Target, a DUF3861 domain-containing protein from Pseudomonadota: MMGYRYEVTVRPISDRNGPVAEGVALTFEVENKEDIIAIAERAQQRGDLNFGQNDSRAFAIGLKLFSEVMLKHRDNPIFAPLSGAFREFMMGLKRGGGGRPGGGFRRG

Starting binder, an 88-residue helical minibinder: MESEVERRLREKAEAFKEFVRENPEEHKEALRAIREKESVEALEEVEEIDPSFSVAVNQMYIDVLPEEQEELDRYMFRAARELAEELA

The site is mostly helical. On the target, a hydrophobic surface including Ile39, Leu63, Met70, Leu71, Phe86 and Met90 is bordered by charged residues, among them Lys33, Glu34, Arg42, Arg46, Arg74 and Lys94. The binder lays its fourth helix along this surface, with its other helices reaching the edges.

All structures and binding effects here are inferred by computation, not observed in experiments. Each variant adds mutations to the best binder so far, called the parent, and is compared with it.

In this model, E22H/E44R appears to leave binding about the same. The binder's His22 gives up a salt bridge to target Lys33. In helix 3, Arg44 still rests on target Met91 but loses the bridge to Arg100 and sits near the like-charged Lys94. A new hydrogen bond from binder Asn58 to that lysine may compensate. The parent stays.

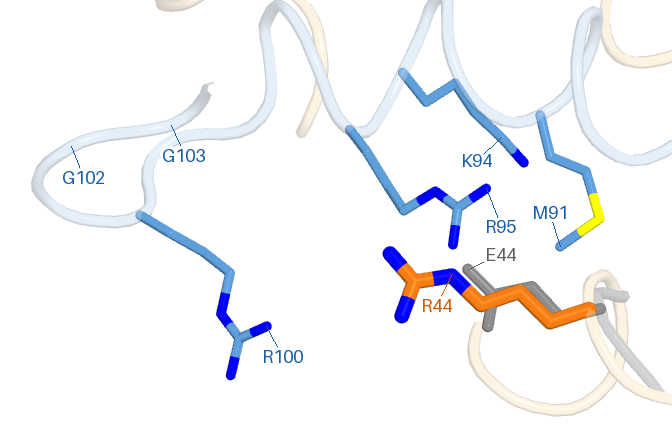
E44R is shown with the old side chain in gray, the new one in orange, and target residues including Met91, Lys94 and Arg100 in blue. In every panel, a dashed line is a polar contact in that particular model; the discussion ignores those that don't recur across predictions.

Variant K12L/N23G is predicted to be a severely compromised binder and is dropped. In the parent, Lys12 in helix 1 pairs with target Glu34, while Asn23 in the following loop only grazes target Leu71. Leucine cannot form that ion pair, and glycine may loosen the loop. The variant has no reliably modelled placement, so these explanations remain tentative.

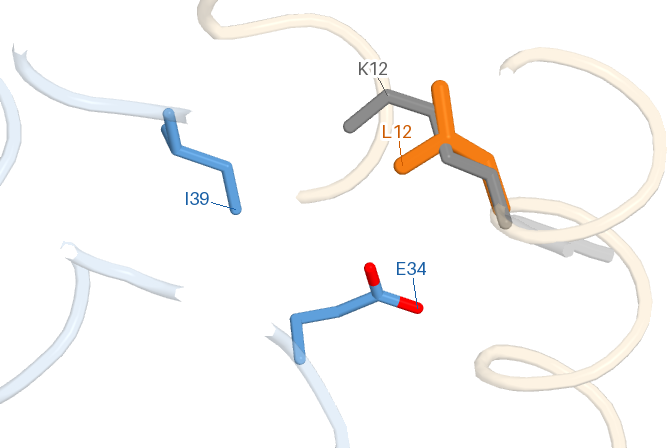
K12L is shown beside target Glu34 and Ile39.

The S52R/D63S/E68D variant is expected to bind worse and is set aside. The binder's Asp63, in the loop after helix 4, and Glu68, in helix 5, both lose their salt bridges to target Arg42. Arg52 gains a bridge to target Asp75 but replaces a hydrogen bond to Arg74 with a like-charge encounter. Both target arginines thus face less complementary neighbors, a plausible cost.

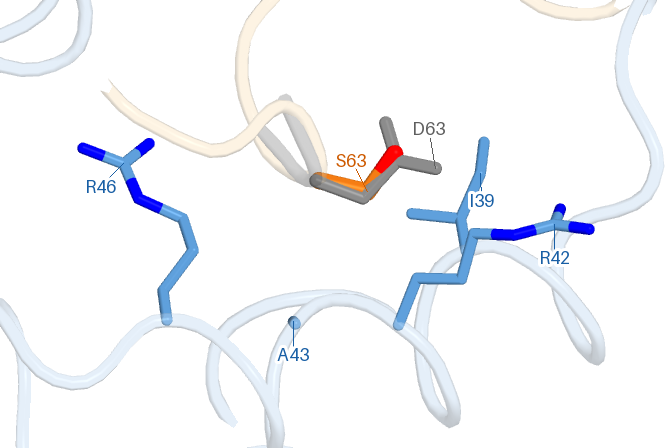
D63S is shown with target Ile39, Arg42, Ala43 and Arg46.

Introducing E18L/F19Y/Q69W greatly raises predicted affinity. In helix 1, Leu18 lies against target Lys33 as the glutamate did. Tyr19 keeps the phenylalanine's contacts with target Lys33 and Leu71, and adds hydrogen bonds to target Asn32 and Glu68. In helix 5, Trp69 trades a hydrogen bond to the backbone of target Lys94 for packing across Lys94, Arg95 and Gly96. A broad ring can suit such a stretch, since lysine and arginine have long nonpolar stems. The credit belongs to the set, which becomes the new parent.

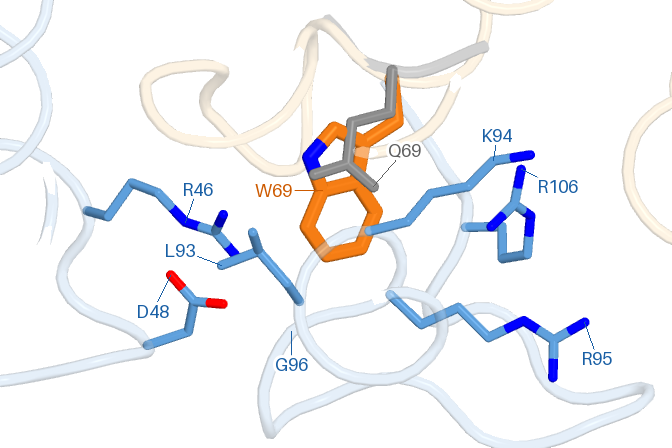
Q69W is shown with target Arg46, Lys94, Arg95 and Gly96.

D63P/E67K appears to weaken binding in the model and is not kept. Pro63 still fits against target Ile39, Arg42 and Ala43, but has no charge to pair with the arginine. The backbone hydrogen bond from binder Tyr61 to target Arg46 also disappears, perhaps because proline constrains the loop. Binder position 67 makes no lasting contact before or after.

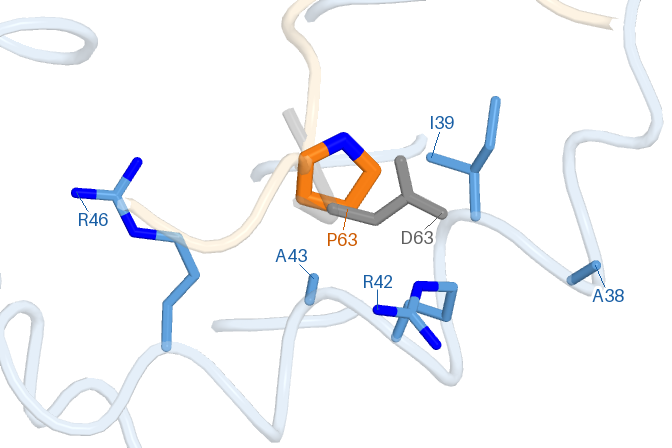
D63P is shown among target Ile39, Arg42, Ala43 and Arg46.

Variant V55L/M60Y/W69Q is computed to be a poorer binder and is discarded. In helix 4, Leu55 meets the same target residues as valine (Met70, Leu71 and Phe86), and Tyr60 stays on target Glu34. Gln69 recovers its hydrogen bond but gives up the tryptophan's packing, and binder Tyr19 loses its hydrogen bonds. Either loss could contribute, so this is not a clean test of tryptophan.

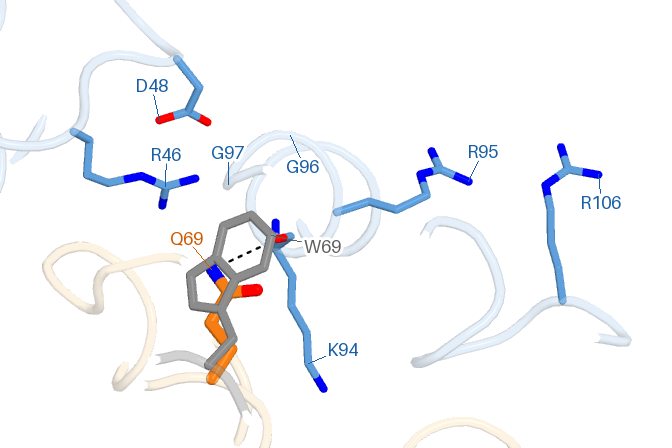
W69Q is shown beside target Lys94, Arg95 and Gly96.

The K12H/E47D/Y61W variant is predicted to bind less well, and the parent stands. His12, shorter than lysine and usually neutral, only brushes target Glu34. Asp47 gains a salt bridge to target Arg87 but leaves Met91. Trp61 preserves the tyrosine's contacts with target Arg46 and Lys94. The missing ion pair at position 12 is a reasonable suspect.

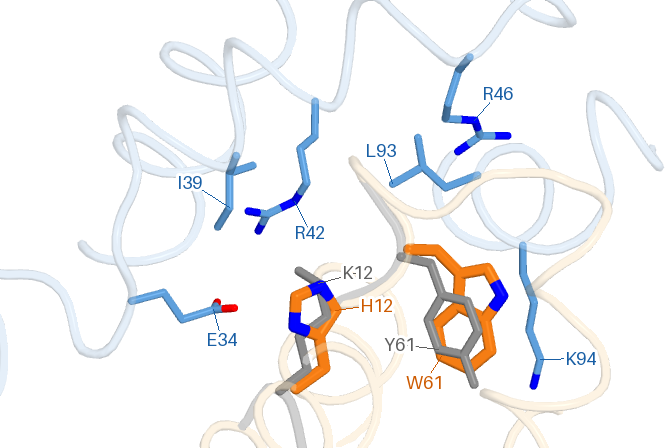
Y61W and K12H are shown with target Glu34, Arg46, Leu93 and Lys94.

Introducing K12A/I62T/D73S sharply lowers computed affinity, so it is rejected. The parent's Ile62, at the end of helix 4, nestles among target Ile39, Ala60, Leu63, Lys64 and Leu93. The smaller, polar threonine retains only Leu63 and Lys64, probably underfilling the pocket, and loses the backbone hydrogen bond to target Arg46. Ala12 and Ser73 also forfeit bridges to target Glu34 and Arg106, respectively.

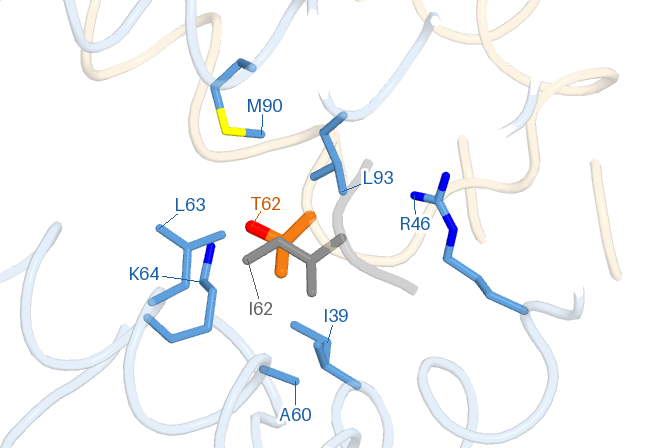
I62T is shown among target Ile39, Ala60, Leu63, Lys64 and Leu93.

In this model, R8Y/E26D/P66S leaves binding much worse and is not retained. Tyr8 relieves a like-charge encounter with target Arg42 but hardly touches it. In helix 2, Asp26 loses the glutamate's bridge to target Arg74, plausibly for lack of reach. Ser66 makes only glancing contacts and removes a rigid proline from the start of helix 5. The whole binder shifts, which makes the cause hard to locate.

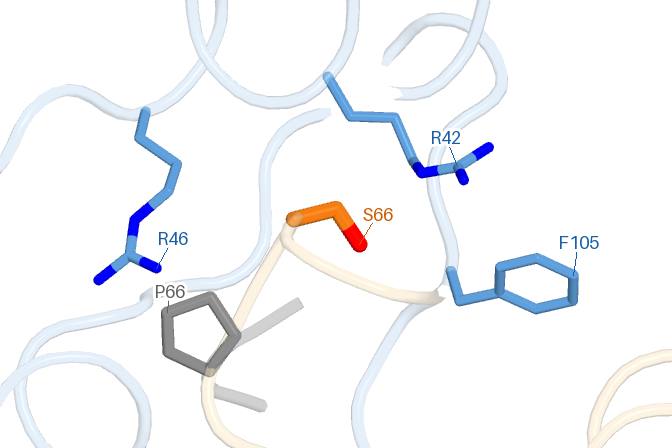
P66S is shown near target Arg42, Arg46 and Phe105, with the old binder superimposed on the new pose.

Variant E22I/N23G/M60R behaves as a weaker binder in the prediction and is dropped. Ile22 loses the bridge to target Lys33, and Gly23 loses contact with target Arg74. Arg60 forms a bridge to target Glu34 but also approaches the positive Lys64. On a surface of mixed charge, a new ion pair can bring repulsion with it.

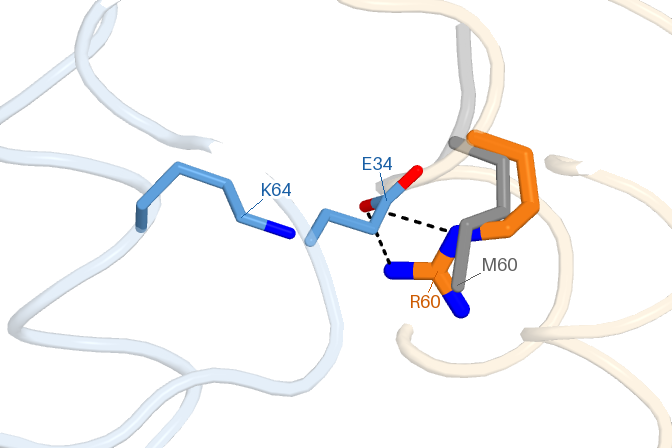
M60R is shown with target Glu34 and Lys64.

The Y19I/E47Q/D63S variant is expected to bind worse and goes no further. Ile19 still packs against target Lys33 and Leu71, but has no hydroxyl to offer target Asn32 and Glu68. Gln47 loses contact with target Met91, and Ser63 again gives up the bridge to target Arg42. The pattern suggests that packing alone does not replace these polar interactions.

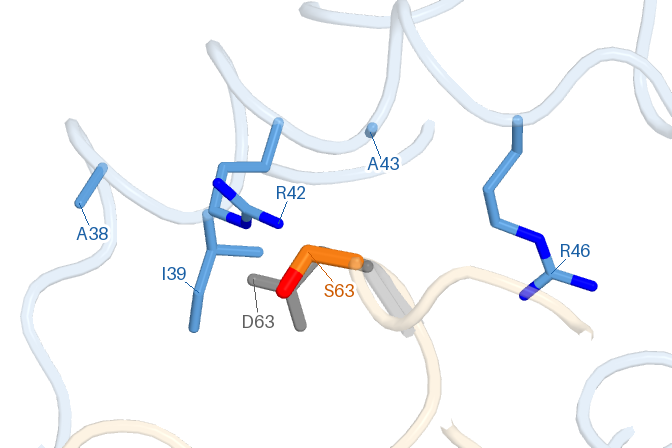
D63S is shown beside target Ala38, Ile39, Arg42 and Ala43.

Introducing E48D/Y61W/E68D keeps predicted affinity about level, and the parent is retained. Asp48 gains a bridge to target Arg87, while binder position 68 has no steady partner in either design. Trp61 reproduces the tyrosine's packing on target Lys94 and its hydrogen bond to Arg46, which comes from the backbone and needs no particular ring. This apparent tolerance suggests that the other mutations explain the decline with K12H/E47D/Y61W.

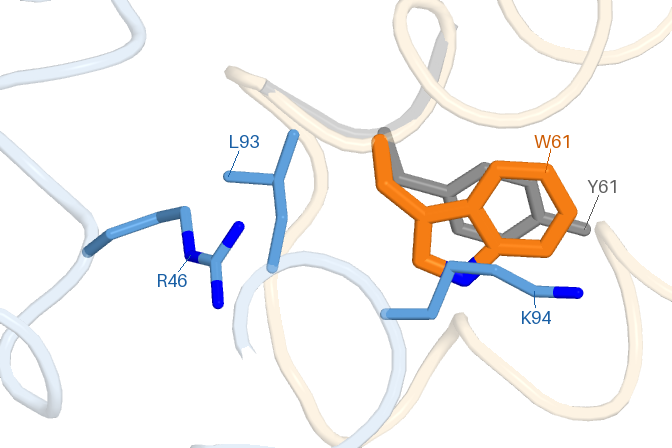
Y61W is shown with target Arg46, Leu93 and Lys94.

Y19E/E67S/W69R appears to leave modelled binding no better or worse, so the parent remains. Glu19 loses the tyrosine's hydrogen bonds and Leu71 contact and nears the like-charged target Glu68, but gains a bridge to target Lys33. Arg69 still lies along target Lys94 and Arg95, and Ser67 stays clear of the interface. Aromatic rings at 19 and 69 therefore seem replaceable when other contacts stand in.

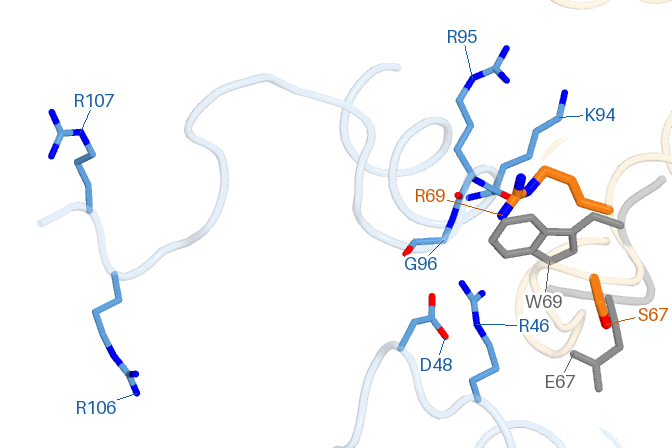
W69R and E67S are shown with target Arg46, Lys94, Arg95 and Gly96.

Variant K12A/E44T is predicted to be a far weaker binder and is discarded. Ala12 cannot reach target Glu34, and Thr44 loses the bridge that this parent makes to target Arg95. Ion pairs on separate helices vanish together, and a new bridge from binder Asp73 to target Lys94 apparently cannot make up for them.

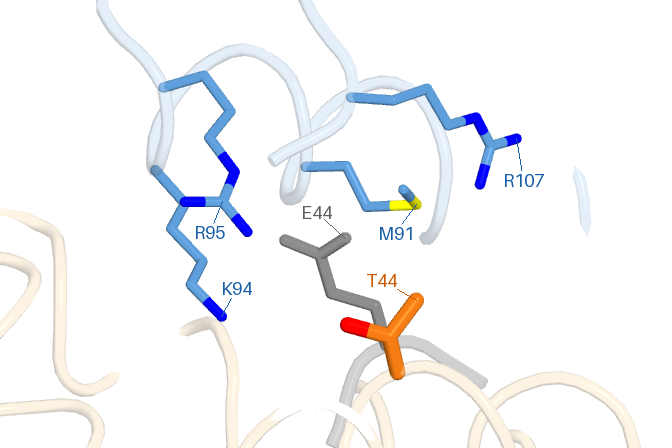
E44T is shown near target Met91, Lys94 and Arg95.

The E44I/Q59A variant is computed to bind much worse and is rejected. Ile44 exchanges the bridge to target Arg95 for contact with Met91. In helix 4, Ala59 loses the glutamine's hydrogen bond to target Lys64, possibly leaving that charge without a good partner. Because E44R was tolerated in the starting design, Glu44 may matter only in some settings, or Gln59 may account for much of this drop.

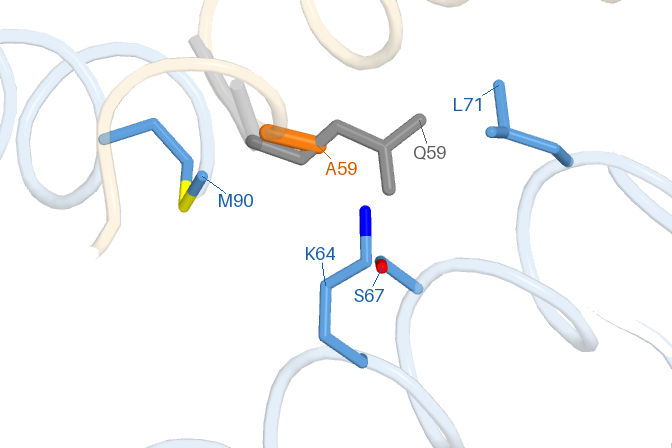
Q59A is shown with target Lys64, Ser67, Leu71 and Met90.

Introducing E48D/I62E greatly reduces predicted affinity, and the pair is dropped. Glu62 keeps the backbone hydrogen bond to target Arg46 but loses contact with Ile39 and Lys64, and puts a charge against Ala60, Leu63 and Leu93. Binder Gln59 and Glu44 also lose their side-chain links to the target. Asp48 makes no steady contact and was tolerated earlier, so the cost of burying a carboxylate is the likelier explanation.

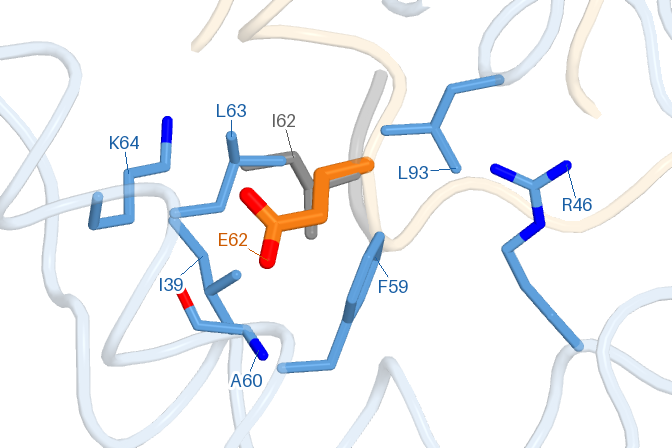
I62E is shown among target Ile39, Ala60, Leu63, Lys64 and Leu93.

In this model, E44Y/D63L appears to impair binding and is set aside. Tyr44 swaps the bridge to target Arg95 for a hydrogen bond to Lys94. Leu63 leaves target Ile39 and Arg42 to lie against Ala43, Arg46, Phe59 and Ala60 as the binder shifts. The new hydrophobic contacts seem not to repay the lost ion pairs and altered fit.

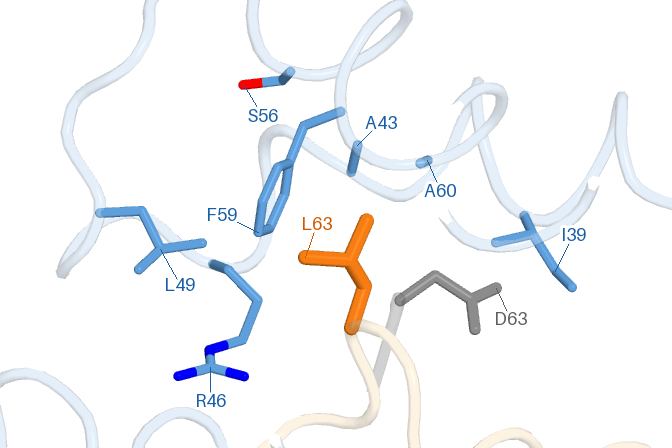
D63L is shown with target Ala43, Arg46, Phe59 and Ala60.

Variant E26L/V55M is expected to be a poorer binder and is not kept. Leu26 still touches target Arg74 but cannot pair with its charge. Met55 keeps target Leu71 and Phe86 while trading Met70 for the polar Ser67. As with leucine earlier, a larger side chain at 55 brings no evident benefit, though its effect is not isolated.

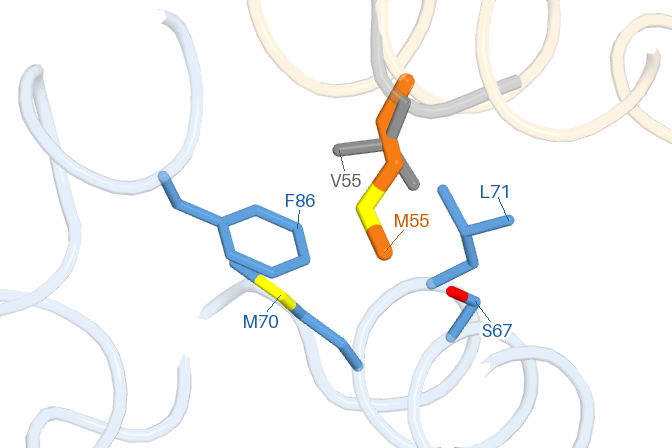
V55M is shown with target Ser67, Met70, Leu71 and Phe86.

The K37L/A56I variant is predicted to bind better and becomes the parent. In helix 4, Ala56 only skims target Leu71, whereas isoleucine reaches far enough to pack against it, extending the hydrophobic contact beside binder Val55. Loop position 37 has no steady target contact as lysine or leucine. Ile56 offers the visible explanation, although an indirect contribution from Leu37 cannot be excluded.

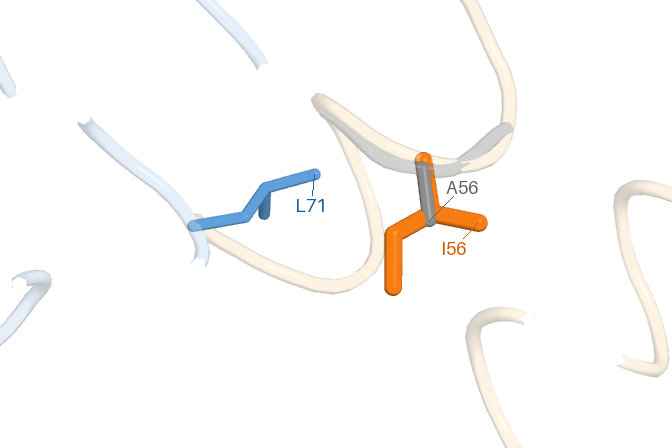
A56I is shown beside target Leu71.

The best design overall carries E18L/F19Y/K37L/A56I/Q69W. It is predicted to bind far better than the starting binder, with a confidently modelled interface.

Final binder: MESEVERRLREKAEAFKLYVRENPEEHKEALRAIRELESVEALEEVEEIDPSFSVIVNQMYIDVLPEEWEELDRYMFRAARELAEELA

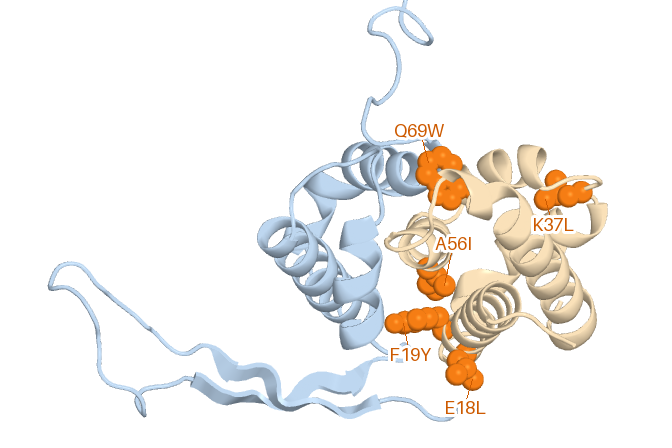
The final complex is shown with the target in pale blue, the binder in pale orange and the side chains that differ from the start as orange spheres.

The predictions favor a closely fitted hydrophobic core on binder helix 4: Ile62 in the pocket around target Leu63, a compact Val55 against Met70, Leu71 and Phe86, and Ile56 reaching Leu71. Beside this core they favor Gln59 hydrogen-bonding to target Lys64, and an aromatic residue at 61 lying on Lys94 while its backbone meets Arg46.

At the edges, they favor Lys12 opposite target Glu34, Glu26 opposite Arg74 and, in the improved binder, Glu44 opposite Arg95. Every variant replacing Asp63 fares worse, although its bridge to target Arg42 is absent from the final model. Tyr19 suits the mixed surface around target Lys33, Glu68 and Leu71, and Trp69 suits the stretch from Lys94 to Gly96, though glutamate and arginine together serve about as well.

The predictions argue against polar or charged side chains at 62, glycine at 23, and shortening or neutralizing the charged anchors. Since every variant combines mutations, these preferences are inferences, firmest where a pattern recurs, as at positions 12, 62 and 63.